# Shaping a minibinder for Spiroplasma dihydrofolate reductase

The target is dihydrofolate reductase from Spiroplasma: MIKLIWAQTKSGIIGKDNKLPWKISQEMAFFKAMTINKAILMGRKTFEAIGSKALPDRQNFVLSSQNTSNSDNLEWIKDVNELIQKYKNNNKEDLMVIGGSQVYKLLFPFADELIVSIIKKDYDGDTKFPDLSFSDFRVYSEEEYDDFIVKKYERIF

The starting minibinder is: GMEEAIRRIRSLAERGEEREAMRAAREAILEFPRVELVEEIERILGKHFPPQKVQPLRYVAEYLRDL

All structures and binding outcomes here are computational predictions, and none has been measured.

## Helix 2 and the target's C-terminus

The first step changes binder arginine 19 to histidine. The arginine sits in helix 2, resting against the target's last residue, Phe157. The result is a large predicted gain, and this design becomes the template, the best so far and the basis for the next substitution. His19 still meets Phe157, while binder Glu18 leaves that ring and binder Arg26 reaches target Pro109. A compact, mostly neutral ring may suit this spot better than a long cation.

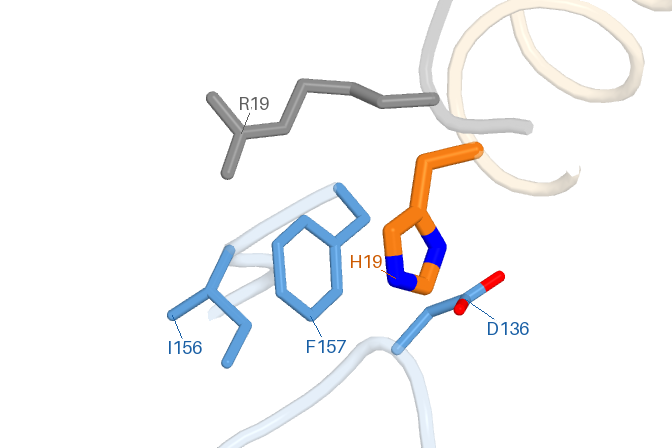
Arginine 19 to histidine, with the old side chain in gray, the new one in orange, and target Asp136, Ile156 and Phe157 in blue. The close-ups each come from a single predicted structure, whose polar contacts are dashed; the description keeps to bonds found in a majority of the models.

Step two takes histidine 19 to glycine, removing the side chain that lies against target Phe157. The variant is inferior by the score, so His19 stays. Glycine only grazes Phe157, and it probably also weakens the helix.

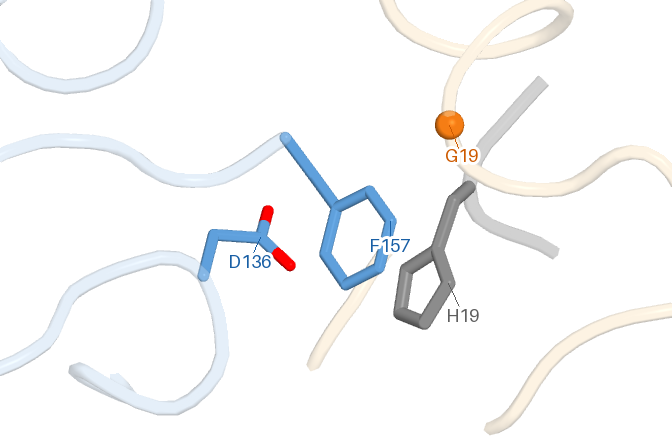
Histidine 19 to glycine, beside target Asp136 and Phe157.

## Helices 2 and 4 near target Ser133 and Phe157

In helix 4, step three changes glutamine 52 to lysine. The glutamine makes only marginal contact with target Ser133. This substitution is predicted to stabilize the complex and joins the template. Lys52 settles against Ser133, and its positive charge plausibly suits a stretch of target that includes Asp131.

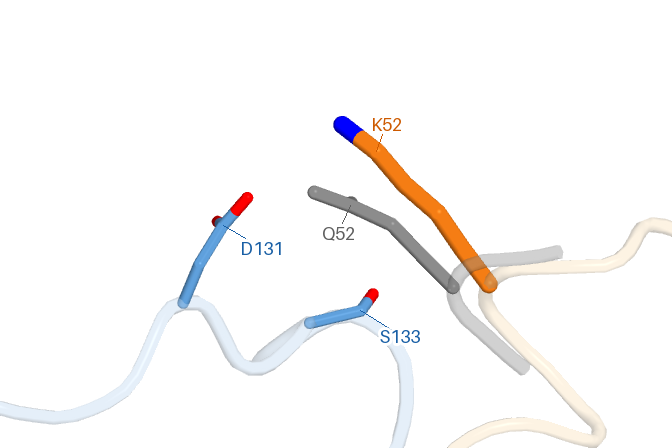
Glutamine 52 to lysine, with target Asp131 and Ser133.

Step four returns histidine 19 to arginine, at the contact with target Phe157. A large predicted loss follows, and the template keeps histidine. Arginine touches Phe157 too, so merely reaching that ring does not explain the preference.

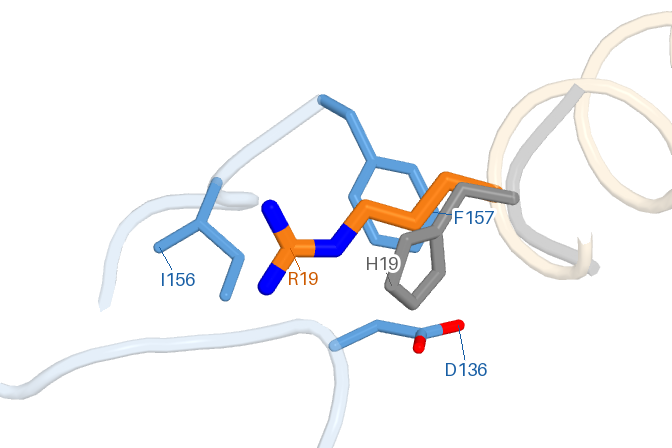
Histidine 19 to arginine, near target Asp136, Ile156 and Phe157.

Step five changes arginine 26 to lysine in helix 2. The arginine lies against target Pro109 and Phe110, hydrogen bonds to the Phe157 backbone, and sits near the like-charged Arg155. Lysine is inferior by the score and is dropped. It keeps those Pro109, Phe110 and Arg155 neighbors but bonds to the Pro109 backbone instead. Elsewhere, binder Pro56 and Tyr59 gain contacts, while binder Leu30 and Tyr63 lose hydrogen bonds. Arginine's longer reach may help seat the whole binder.

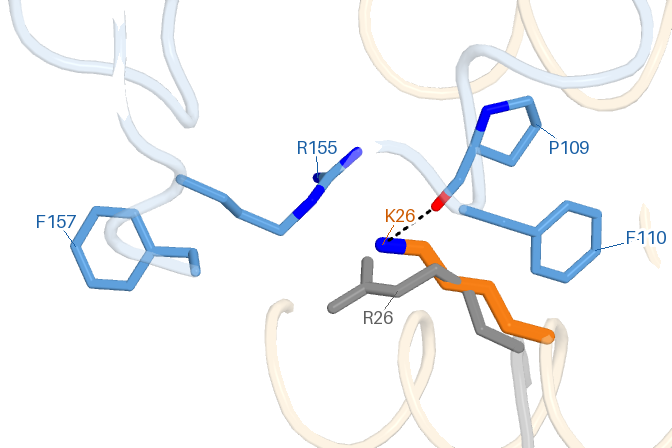
Arginine 26 to lysine, among target Pro109, Phe110, Arg155 and Phe157.

Step six takes histidine 19 to methionine, replacing the ring against target Phe157 with a flexible, nonpolar chain. It is predicted to destabilize the complex greatly, and His19 remains. Methionine keeps the Phe157 contact and binder Glu18, Leu30 and Lys53 add contacts, but binder Arg26 lets go of target Pro109 and the Phe157 backbone. The added packing apparently cannot replace what histidine provides.

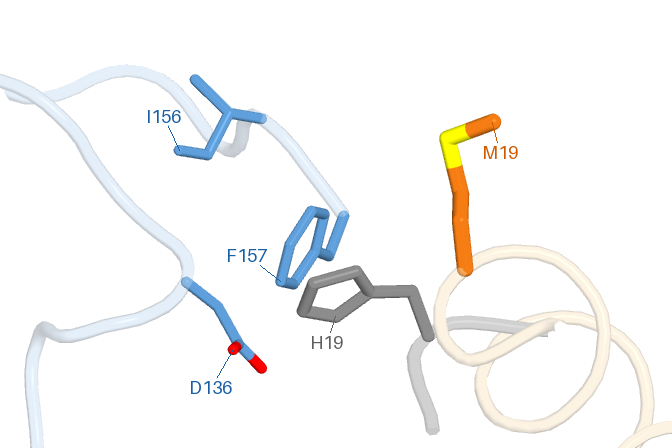
Histidine 19 to methionine, with target Asp136, Ile156 and Phe157.

Step seven changes lysine 53 to arginine in helix 4, where the lysine hydrogen bonds to target Ser135 and forms a salt bridge with Asp136. The variant is superior by the score and becomes the template. Arg53 gives up Ser135 but keeps the salt bridge, and Asp136 now also takes a hydrogen bond from binder His19 and a salt bridge from binder Arg26. The benefit likely comes from both helices converging on this carboxylate.

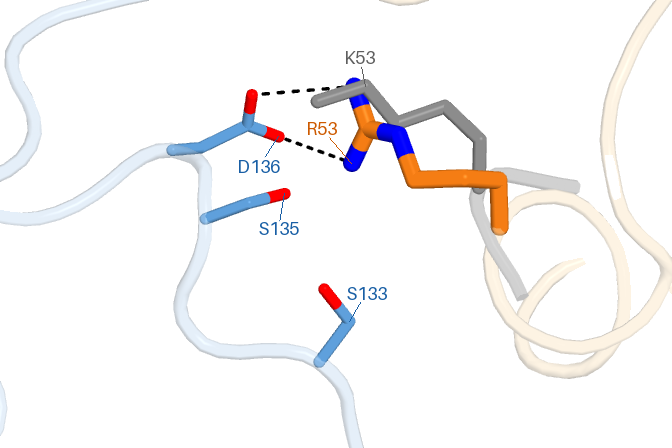
Lysine 53 to arginine, beside target Ser133, Ser135 and Asp136.

## The helical bundle and the target's Ile84 patch

Step eight changes alanine 61 to leucine, at a helix 4 position with no consistent target contact. The predicted loss is large, so alanine stays. The variant cannot be placed reliably on the target, leaving no contacts to interpret. One possibility is that the bulkier side chain disturbs the binder's own fold.

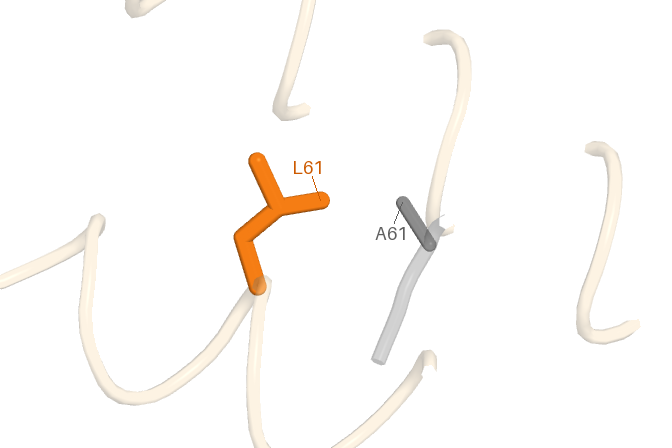
Alanine 61 to leucine, with the variant overlaid on the earlier design's pose and no target residue close enough to draw.

Step nine takes leucine 30 to tyrosine in helix 2. The leucine nestles against target Ile84 and Phe110, with a backbone hydrogen bond to Gln85. Tyrosine is far inferior by the score and is not kept. It retains that bond and lies along Ile84, Gln85 and Lys88, but misses Phe110. The large, polar-tipped ring may fit this hydrophobic patch poorly.

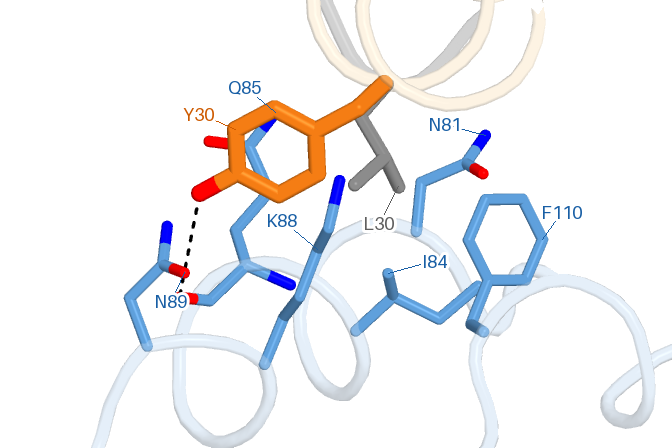
Leucine 30 to tyrosine, with target residues including Ile84, Gln85, Lys88 and Phe110.

In helix 3, step ten changes isoleucine 44 to valine, where the isoleucine has no lasting contact with the target. The score is essentially unchanged, and the template stands. Valine makes no lasting contact either, and the binder seems to tolerate the smaller side chain.

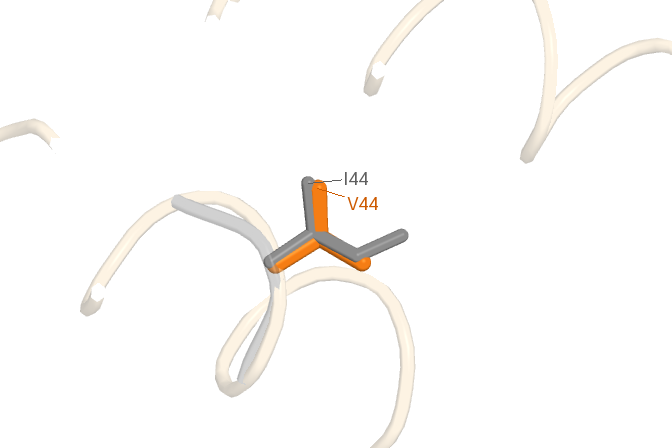
Isoleucine 44 to valine, with no target residue near enough to show.

## Between target Asp136 and Phe157

Step eleven tries histidine 19 to arginine in the current template, where the histidine both touches target Phe157 and hydrogen bonds to Asp136. The outcome is a large predicted loss, and histidine is retained. Arginine keeps Phe157 but makes no bond to Asp136, and binder Arg26 loses its salt bridge there. Another long cation may crowd a site already served by binder Arg26 and Arg53, though arginine fares badly without that network too.

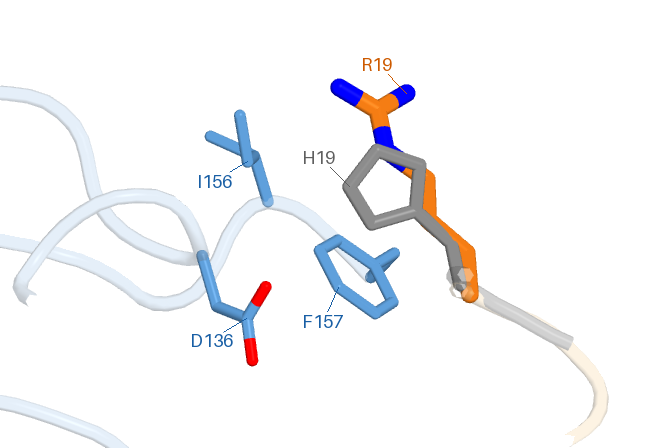
Histidine 19 to arginine, alongside target Asp136, Ile156 and Phe157.

Step twelve changes histidine 19 to leucine, starting from the same contacts with target Asp136 and Phe157. By the score it is far inferior, so the template holds. Leucine touches Phe157 but its side chain cannot bond to Asp136, while binder Arg53 picks up target Ser135. Since arginine, methionine and leucine all reach Phe157 yet cost more than glycine does in its own comparison, an ill-fitting side chain may be worse here than none.

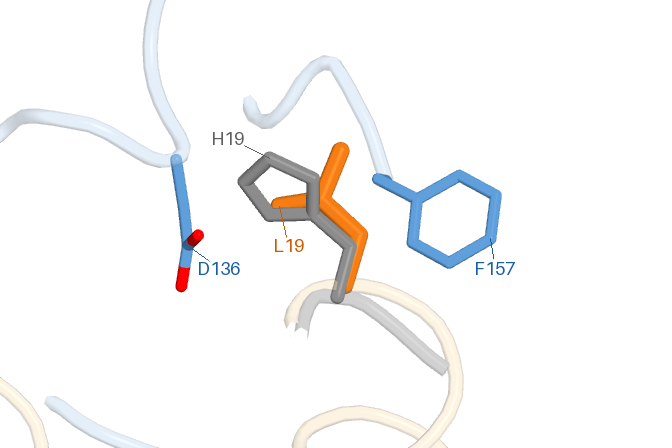
Histidine 19 to leucine, next to target Asp136 and Phe157.

## Around target Val80 and Asn81

Step thirteen changes proline 33 to isoleucine in the loop after helix 2, where proline leans on target Asn81. This is predicted to destabilize the complex strongly, and proline stays. Isoleucine also meets Asn81, so the contacts offer no explanation. Proline's rigid backbone may hold the loop in shape.

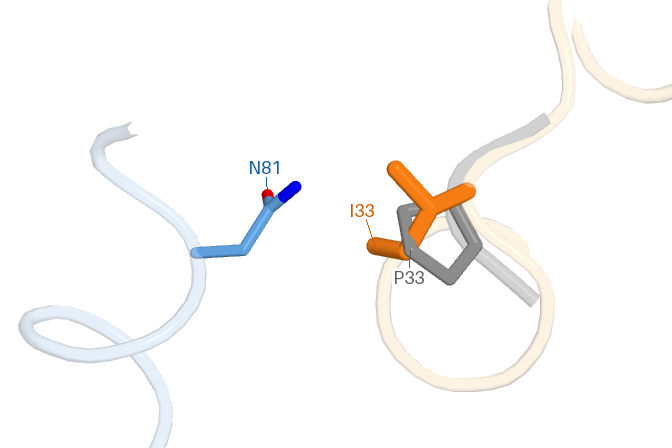
Proline 33 to isoleucine, beside target Asn81.

Step fourteen takes binder tyrosine 63 to asparagine in helix 4. The tyrosine sits against the target's Leu63, Val80 and Leu106 and hydrogen bonds to the backbone of Lys78 and Val80. A predicted loss results, leaving the template as it is. Asparagine retains only Leu106, and is probably too short to cover the hydrophobic patch or reach the backbone beyond it.

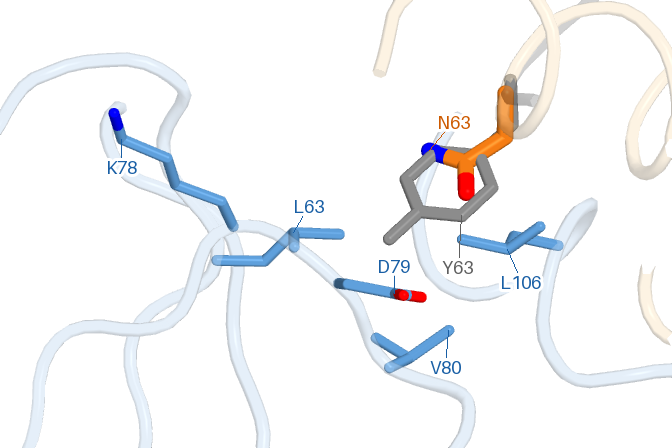
Binder tyrosine 63 to asparagine, among target Leu63, Lys78, Asp79, Val80 and Leu106.

## The target's acidic loop and Phe110

Step fifteen changes lysine 52 to tyrosine. In the template, the lysine runs along target Asp131, Leu132 and Ser133 and forms a salt bridge with Asp131. The score comes out about level, and lysine is kept. Tyrosine touches only Ser133, and binder His19 and Arg26 lose their bonds to target Asp136. New contacts from binder Pro56 and Tyr59 to target Leu132 may compensate.

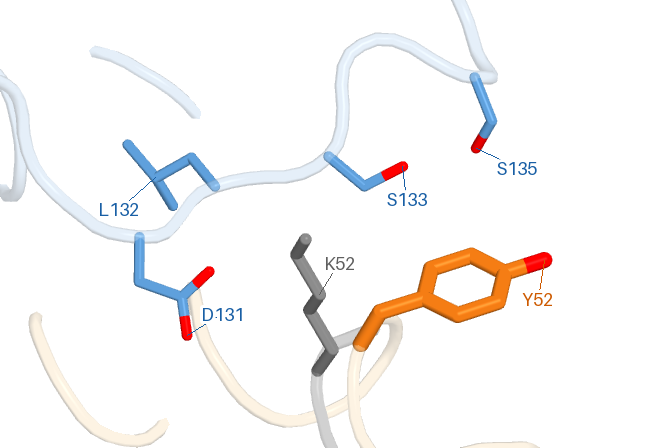
Lysine 52 to tyrosine, with target Asp131, Leu132, Ser133 and Ser135.

Step sixteen changes leucine 30 to valine, shortening the side chain that meets target Ile84 and Phe110. The prediction is neutral, so leucine remains. Valine trades Ile84 for Lys88 but preserves Phe110 and the backbone bond to Gln85, and binder Ile29 also reaches Phe110. Set beside the tyrosine variant, this suggests that a modest aliphatic side chain touching Phe110 is enough.

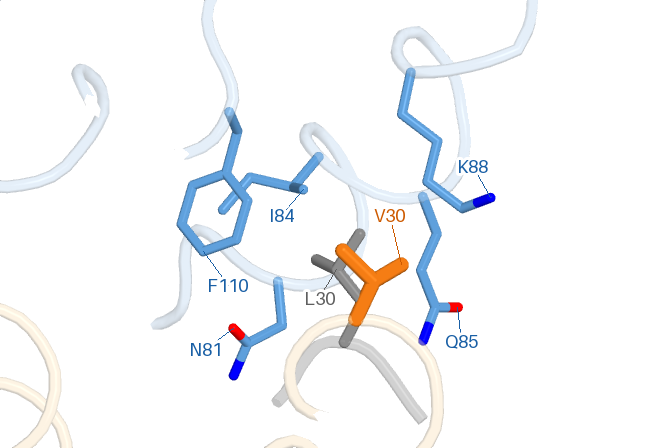
Leucine 30 to valine, near target Asn81, Ile84, Gln85, Lys88 and Phe110.

Step seventeen takes arginine 53 to proline, at the salt bridge with target Asp136. The substitution brings a predicted loss and is set aside. Proline touches target Ser133 instead, and binder His19 also loses its bond to Asp136. The missing charge is a likely cause, and proline may strain helix 4 as well.

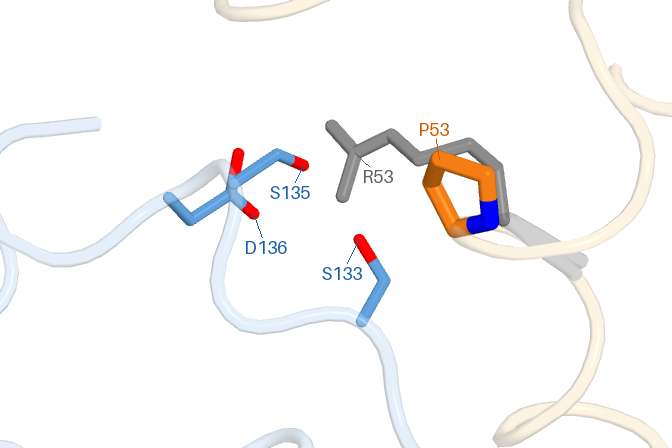
Arginine 53 to proline, with target Ser133, Ser135 and Asp136.

## The whole interface

The best design carries arginine 19 to histidine, glutamine 52 to lysine and lysine 53 to arginine. It is far superior to the start by the score, and its interface is predicted with confidence.

Its sequence is: GMEEAIRRIRSLAERGEEHEAMRAAREAILEFPRVELVEEIERILGKHFPPKRVQPLRYVAEYLRDL

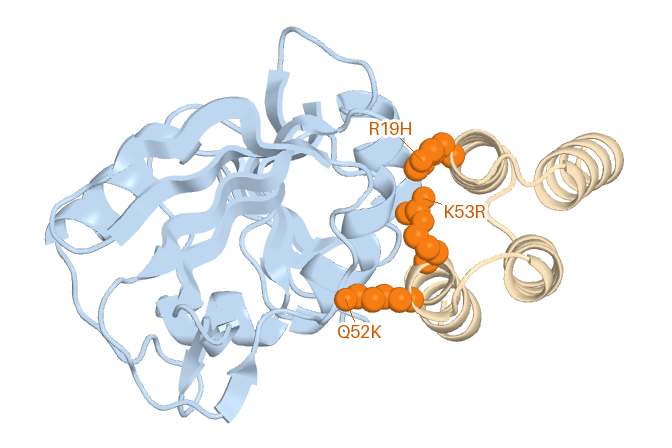
The final complex, with the target in pale blue, the binder in pale orange, and the side chains that differ from the start as orange spheres.

The predictions favor a binder that gathers polar side chains around target Asp136. The clearest preference is histidine at binder position 19, which also rests on target Phe157. Arginine is favored over lysine at both 26 and 53. At 52, lysine beats glutamine, but tyrosine does about as well, so charge appears optional there.

On the hydrophobic side, the predictions favor leucine or valine at binder position 30 against target Phe110, and tyrosine at 63, which combines packing with hydrogen bonds to the target backbone. They disfavor arginine, methionine, leucine or glycine at 19, tyrosine at 30, proline at 53 and asparagine at 63. They also favor keeping binder Pro33 over isoleucine and Ala61 over leucine, possibly because these residues maintain the binder's own shape.